The target is an ester cyclase from Actinomycetes: MDTEANKRTVRRVFEEAFTQGDLDVVDACLAPEAVDRHPFADDEPDFRAHLKGNIRMLRAALPDLAASVEDLVAEGDRVAARVHLTGTHTGAPLFGIAPTGSRVAVEQFHIVQCDEGARGVRHWAYVGVDQLAAQVAVTAAI

The starting design is a 72-residue minibinder: MKYKKVSLEEVLEKFPEYNSDLLKGFYFLREVVLDDPDFSSDTFAEILRRFFGAIGEPELAEELIKYVKEER

Here is the predicted structure of the unmutated complex.
Amino acid sequence: MDTEANKRTVRRVFEEAFTQGDLDVVDACLAPEAVDRHPFADDEPDFRAHLKGNIRMLRAALPDLAASVEDLVAEGDRVAARVHLTGTHTGAPLFGIAPTGSRVAVEQFHIVQCDEGARGVRHWAYVGVDQLAAQVAVTAAI
Amino acid sequence: MKYKKVSLEEVLEKFPEYNSDLLKGFYFLREVVLDDPDFSSDTFAEILRRFFGAIGEPELAEELIKYVKEER
Repeated sequence: MDTEANKRTVRRVFEEAFTQGDLDVVDACLAPEAVDRHPFADDEPDFRAHLKGNIRMLRAALPDLAASVEDLVAEGDRVAARVHLTGTHTGAPLFGIAPTGSRVAVEQFHIVQCDEGARGVRHWAYVGVDQLAAQVAVTAAI
Repeated sequence: MKYKKVSLEEVLEKFPEYNSDLLKGFYFLREVVLDDPDFSSDTFAEILRRFFGAIGEPELAEELIKYVKEER
């Protein structure tokens, strides 16, 4: 088990796939059987496809999307990451709200369980959806 | 022992002054990470301090660590 390789895998997803739009990184960094776990809803059994769809949606709304990995802690086969996600809402509608140029900045917390090849197989997150939605809505109210 | 088992309802009732989405995030992390025998209590405390410190809630991290540890 290589905790530094597991950290690099998690960092690549945020810095290359989210920030740079390189969706091939999702397939390189996640196992084909990877699952997105949800605490209060059904799990997402095809995490690769789900994550690529979310990245496409976020980048369409936030063309300057950046996901910066600010902290990484790895132990065993798990990595915990604190991610600073930023963007400017100038693209497609987000949460049904038309773009108004609102700046968004949210803190996210991610846990990834990796296999022996340092690919993600399970993921859990706190992504701050309510905070993101509120930030998008603030300028619209003016 | 390391950490006591808690429910989401107990966490929300114990800390009513904090944002409920933030407390749900703690609960999710607590239940997923701390029930894993490969994750140590020191690693969990470090993760909490880094996350909550970064979002301006350093006191909440210490309160949550204290609350979930076995107490006398």

The site lies mainly on the target's strands, where nonpolar V73, A80, F109, I111 and W124 sit alongside charged D71, E75, R78 and R82. The binder meets it with helices 2 and 3 and the loop between them. All structures and effects here are computed, with outcomes drawn from comparing the scores of predicted interfaces rather than from measurement. Each variant is built on the running best and compared with it.

## Variant 1: T43D

Binder T43, in helix 3, rests against target E75 and hydrogen-bonds to it. What does T43D do?

Prediction: Binding is expected to weaken greatly, and the starting design stays. The model cannot place this variant reliably, but an aspartate would probably repel the nearby glutamate.

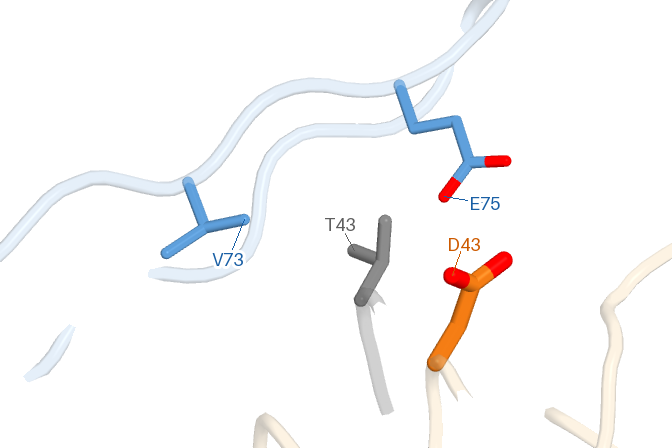
T43D beside target V73 and E75, with the old side chain gray, the new one orange and target residues blue. Each close-up shows one of several predicted models, with close polar atoms joined by dashes; the text follows the consensus of the predictions, so the two can differ.

## Variant 2: R50Y

Binder R50, in helix 3, lies against target D71 and V73 and forms a salt bridge with D71. How does R50Y fare?

Prediction: It is far inferior by the score and is dropped. No dependable pose emerges; losing the charge that pairs with target D71 is a plausible cause.

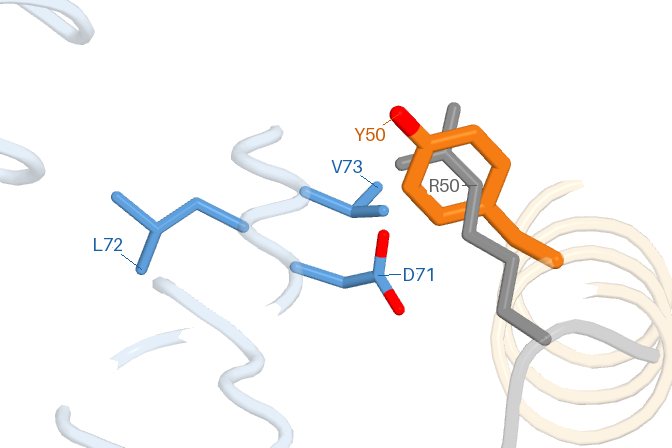
R50Y with target D71, L72 and V73.

## Variant 3: A54Y

Binder A54, further along helix 3, touches target R82. What follows from A54Y?

Prediction: The predicted effect is negative, so alanine stays. The pose is uncertain, though there may be too little room for a ring beside target R82.

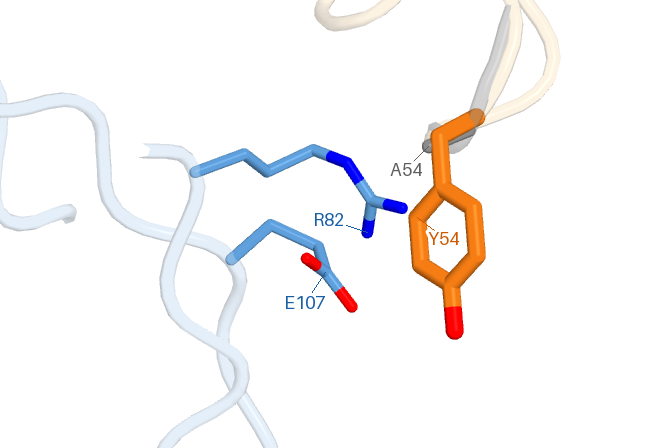
A54Y, laid onto the earlier design's pose, with target R82 and E107.

## Variant 4: F51D

Binder F51, in helix 3, packs against target R82 and F109. How does F51D compare?

Prediction: It is predicted to weaken binding and is not kept. The aspartate retains both contacts and forms a salt bridge with target R82, but sits near the like charge of target D71. Binder L29 also loses target F109. The ion pair apparently cannot replace a nonpolar ring.

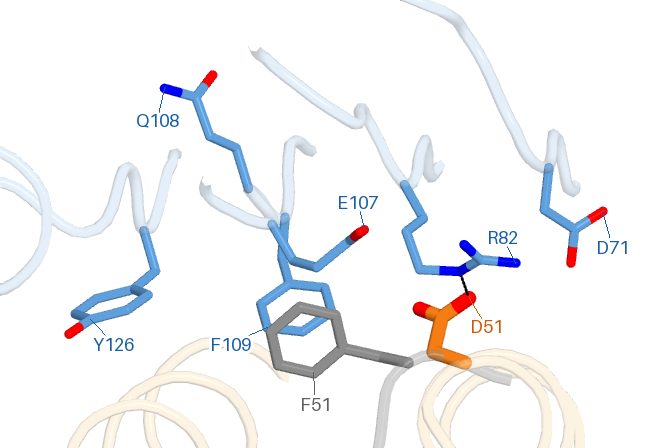
F51D with target residues including D71, R82 and F109.

## Variant 5: T43F

Binder T43 still has its hydrogen bond to target E75. What happens with T43F?

Prediction: This mutation is predicted to strengthen binding and enters the running best. The ring covers target V73, A74 and E75, which probably outweighs the lost hydrogen bond. Binder D38 gains a salt bridge with target R78 and binder E46 reaches target V73, while binder R50 packs less against target D71.

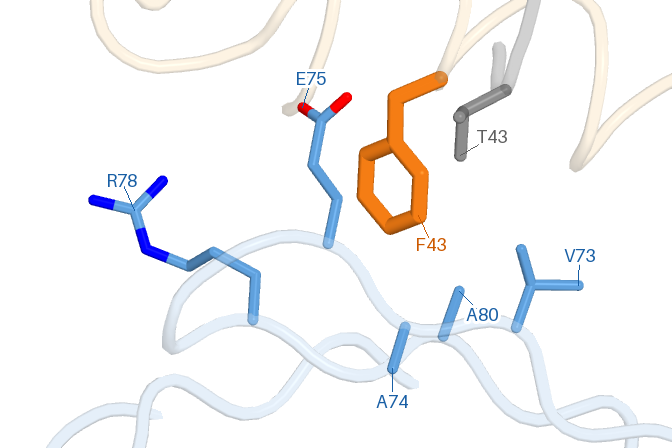
T43F with target V73, A74, E75, R78 and A80.

## Variant 6: K24T

In the running best, K24 of helix 2 lies against target Y126. What does K24T change?

Prediction: The variant is inferior by the score, and lysine remains. Threonine only grazes target F40, and among other shifts binder F28 loses target F109 and binder D21 nears the like charge of target D130. Lysine's long chain may be needed to reach the tyrosine.

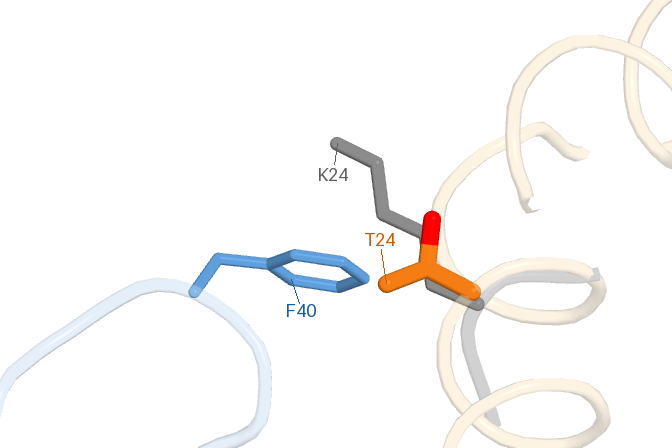
K24T near target F40, with the old binder laid onto the new pose.

## Variant 7: L29Y

Binder L29, in helix 2, contacts target F109. What is the effect of L29Y?

Prediction: The score is essentially level, so leucine stays. Tyrosine touches target A80, F109 and I111 and hydrogen-bonds to the backbone of target A81 and H110. Binder F51 gains target V73, but binder E31 loses target F40 and binder F52 loses target F109. Gains and losses may cancel.

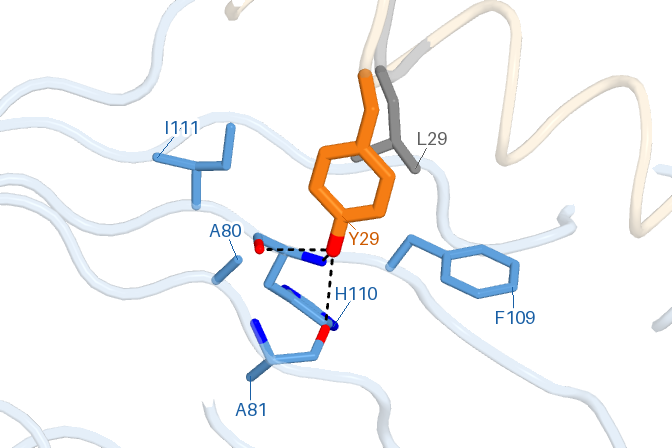
L29Y with target A80, A81, F109, H110 and I111.

## Variant 8: F39Y and R50Y

Binder F39, in the loop, rests on target R78 and I111, while binder R50 pairs with target D71 and touches target V73. How do F39Y and R50Y do together?

Prediction: The predicted effect is strongly negative, and neither is kept. The complex has no trustworthy pose. R50Y alone was already very unfavorable, so F39Y cannot be judged separately.

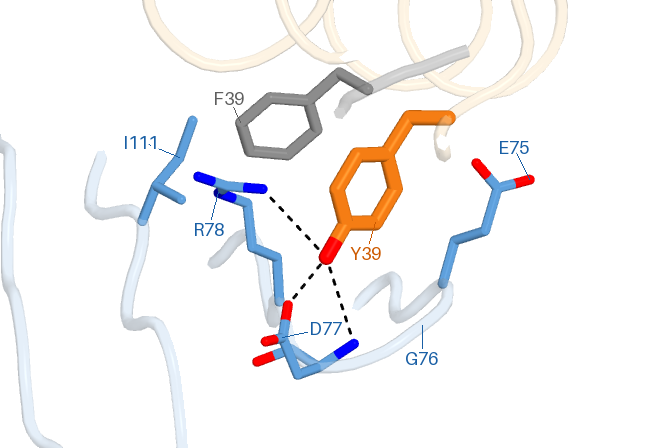
F39Y with target residues including E75, R78 and I111.

## Variant 9: F51Y

Binder F51 now contacts target D71, A80, A81, R82 and F109. F51Y adds one hydroxyl; what results?

Prediction: Binding is predicted to weaken sharply, so phenylalanine stays. Tyrosine keeps only target R82 and F109. Binder F28 and F52 lose target F109, and binder I55 loses target R82. Together with F51D, this suggests a snug site that tolerates polar groups poorly.

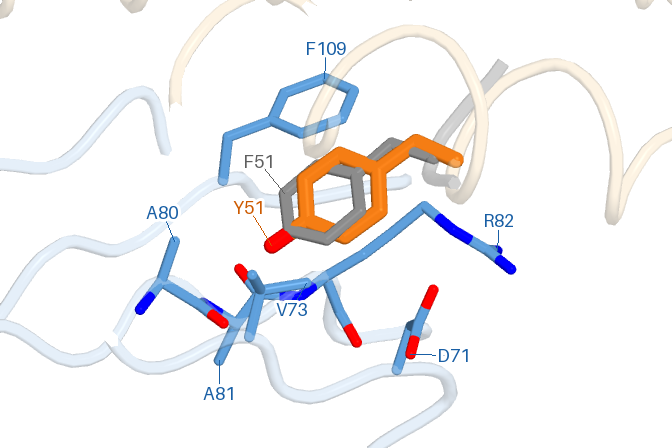
F51Y with target D71, V73, A80, A81, R82 and F109.

## Variant 10: F43L

Binder F43 spans target V73, A74 and E75. How does F43L perform?

Prediction: Leucine is inferior by the score and is set aside. It touches target V73 and E75 but misses A74, and a few contacts shift elsewhere. The shorter, branched side chain probably covers this strand less well.

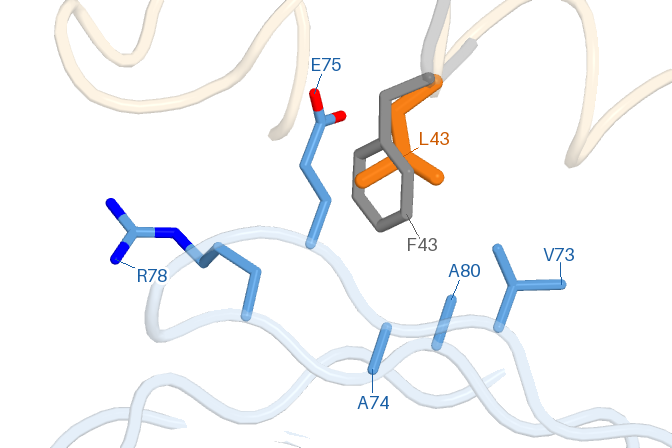
F43L with target V73, A74, E75, R78 and A80.

## Variant 11: I55M

Binder I55, at the end of helix 3's contact face, touches target R82. What comes of I55M?

Prediction: The predicted effect is positive, and M55 is carried forward. Methionine keeps target R82 and adds E107 and F109, probably because its longer, flexible chain reaches surface that isoleucine cannot.

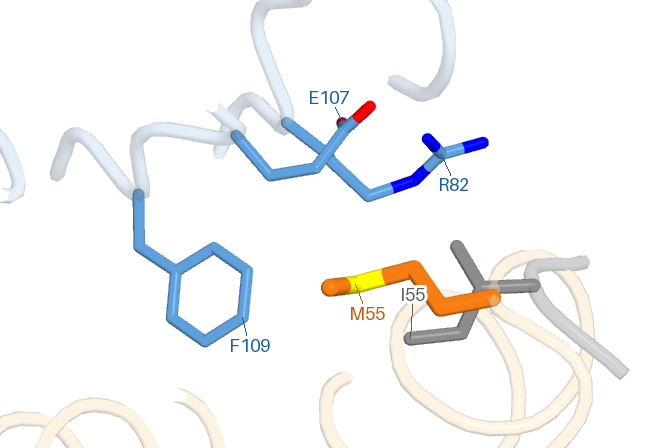
I55M with target R82, E107 and F109.

## Variant 12: F52Y and A54G

In helix 3, binder F52 contacts target F109, and binder A54 just brushes target D71 and R82. What do F52Y and A54G do together?

Prediction: The pair is superior by the score, and both join the running best. Y52 still contacts target F109, while the backbone of G54 hydrogen-bonds to target R82. Removing the methyl may let the arginine approach, consistent with the A54Y result, but neither mutation is tested alone.

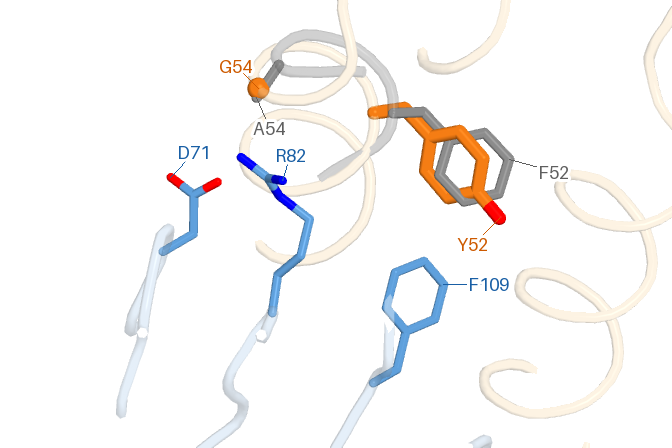
A54G and F52Y with target D71, R82 and F109.

## Variant 13: S7T and D21S

Binder S7, in a loop, has no lasting target contact; binder D21, in helix 2, touches target Q131. What about S7T with D21S?

Prediction: The predicted effect is neutral, and neither is adopted. T7 also makes no lasting contact, while S21 trades the Q131 contact for a backbone hydrogen bond with target Y126, perhaps an even exchange.

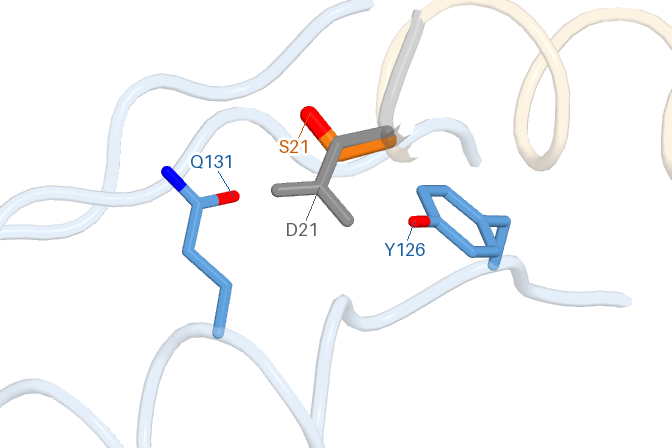
D21S with target Y126 and Q131.

## Variant 14: N19E and D21T

Binder N19, in a loop, has no consistent partner on the target, and binder D21 touches target Q131. How do N19E and D21T fare?

Prediction: Together they are predicted to weaken binding and are discarded. Neither new residue holds a target contact, although binder V33 gains target I111 and binder R50 packs against target D71 again. Losing Q131 may contribute, but the contacts do not settle the cause.

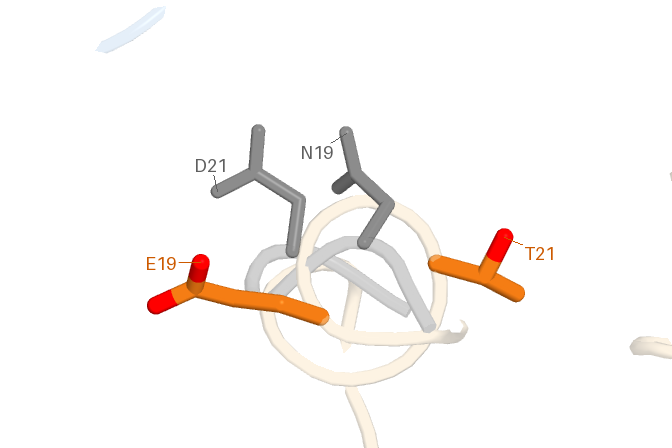
D21T and N19E, with the old binder laid onto the new pose and no target residue close enough to draw.

## Variant 15: F44Y

Binder F44, in helix 3, makes no persistent contact with the target. Does F44Y matter?

Prediction: The score hardly moves, and F44 stays. Binder D35 gains a salt bridge with target R37, but the tyrosine itself remains outside the interface, which probably explains the indifference.

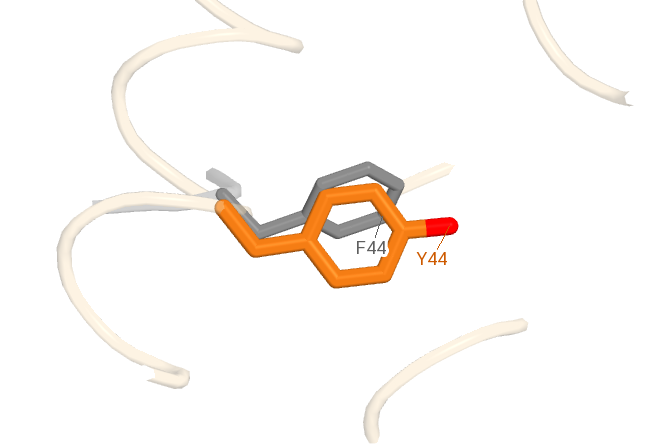
F44Y, with no target residue close enough to draw.

## Variant 16: D21S

Binder D21 still rests against target Q131. What does D21S do alone?

Prediction: Predicted binding is about unchanged, so aspartate stays. Serine keeps target Q131 and adds a backbone hydrogen bond with target Y126, while binder F39 loses target I111. The extra bond seems to bring no net benefit.

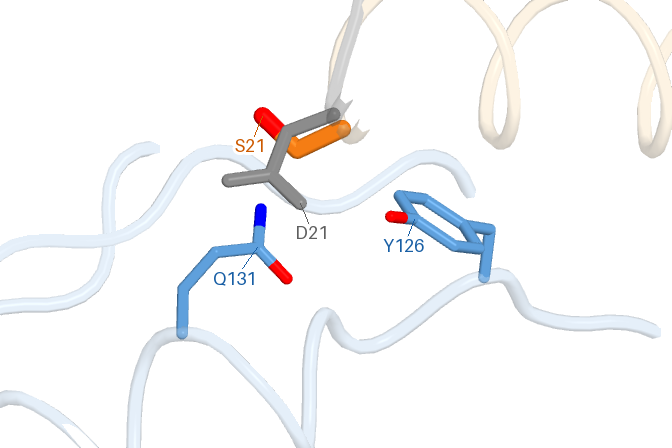
D21S with target Y126 and Q131.

## Variant 17: F43M

Binder F43 lies across target V73, A74 and E75. How does F43M compare?

Prediction: The two are comparable by the score, and F43 stays. Methionine covers the same three residues and also touches target R78. Unlike leucine it reaches target A74, suggesting that nonpolar reach matters more than aromaticity.

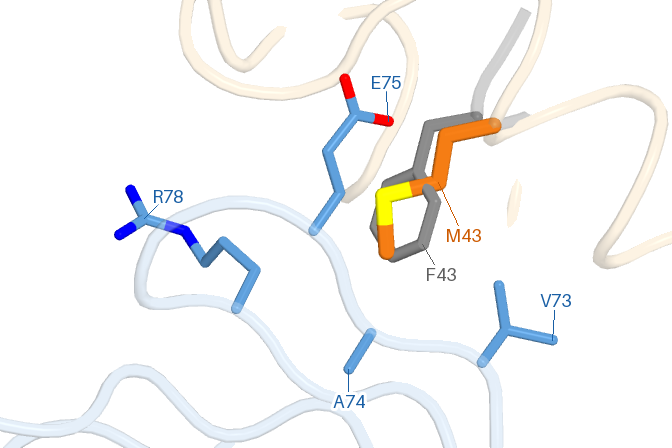
F43M with target V73, A74, E75 and R78.

## What this target wants from a binder

The overall best carries T43F, F52Y, A54G and I55M. It is far superior to the start by the score, and its interface is confidently predicted: MKYKKVSLEEVLEKFPEYNSDLLKGFYFLREVVLDDPDFSSDFFAEILRRFYGGMGEPELAEELIKYVKEER

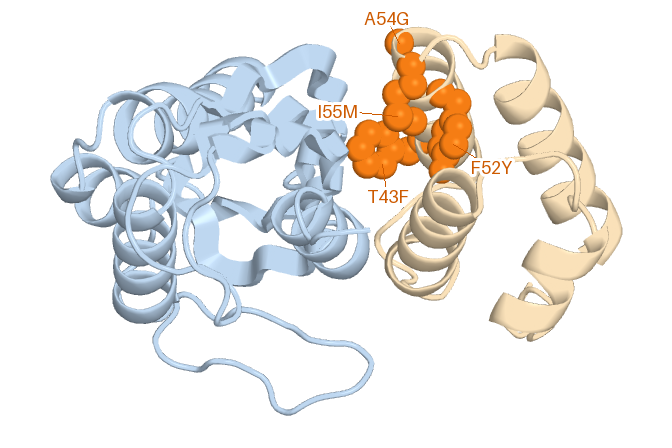
The final complex, with the target pale blue, the binder pale orange and side chains that differ from the start as orange spheres.

The predictions favor nonpolar coverage of the target's strands, chiefly from helix 3. Binder position 43 does best with phenylalanine or methionine across target V73 to E75, position 51 with phenylalanine between target A80, R82 and F109, and position 55 with methionine reaching target E107 and F109. G54 beside target R82 and Y52 on target F109 are favored as a pair.

The predictions also favor keeping binder R50 opposite target D71 and binder K24 against target Y126. Other modelled contacts go untested: binder F28 and V32 on target I111 and W124, binder D36 and D38 paired with target R78, and binder S40 bonded to target E75.

They disfavor aspartate or leucine at binder position 43, polar groups at 51, tyrosine at 50 or 54, and threonine at 24. Added hydrogen bonds at binder positions 21 and 29 bring no clear predicted gain.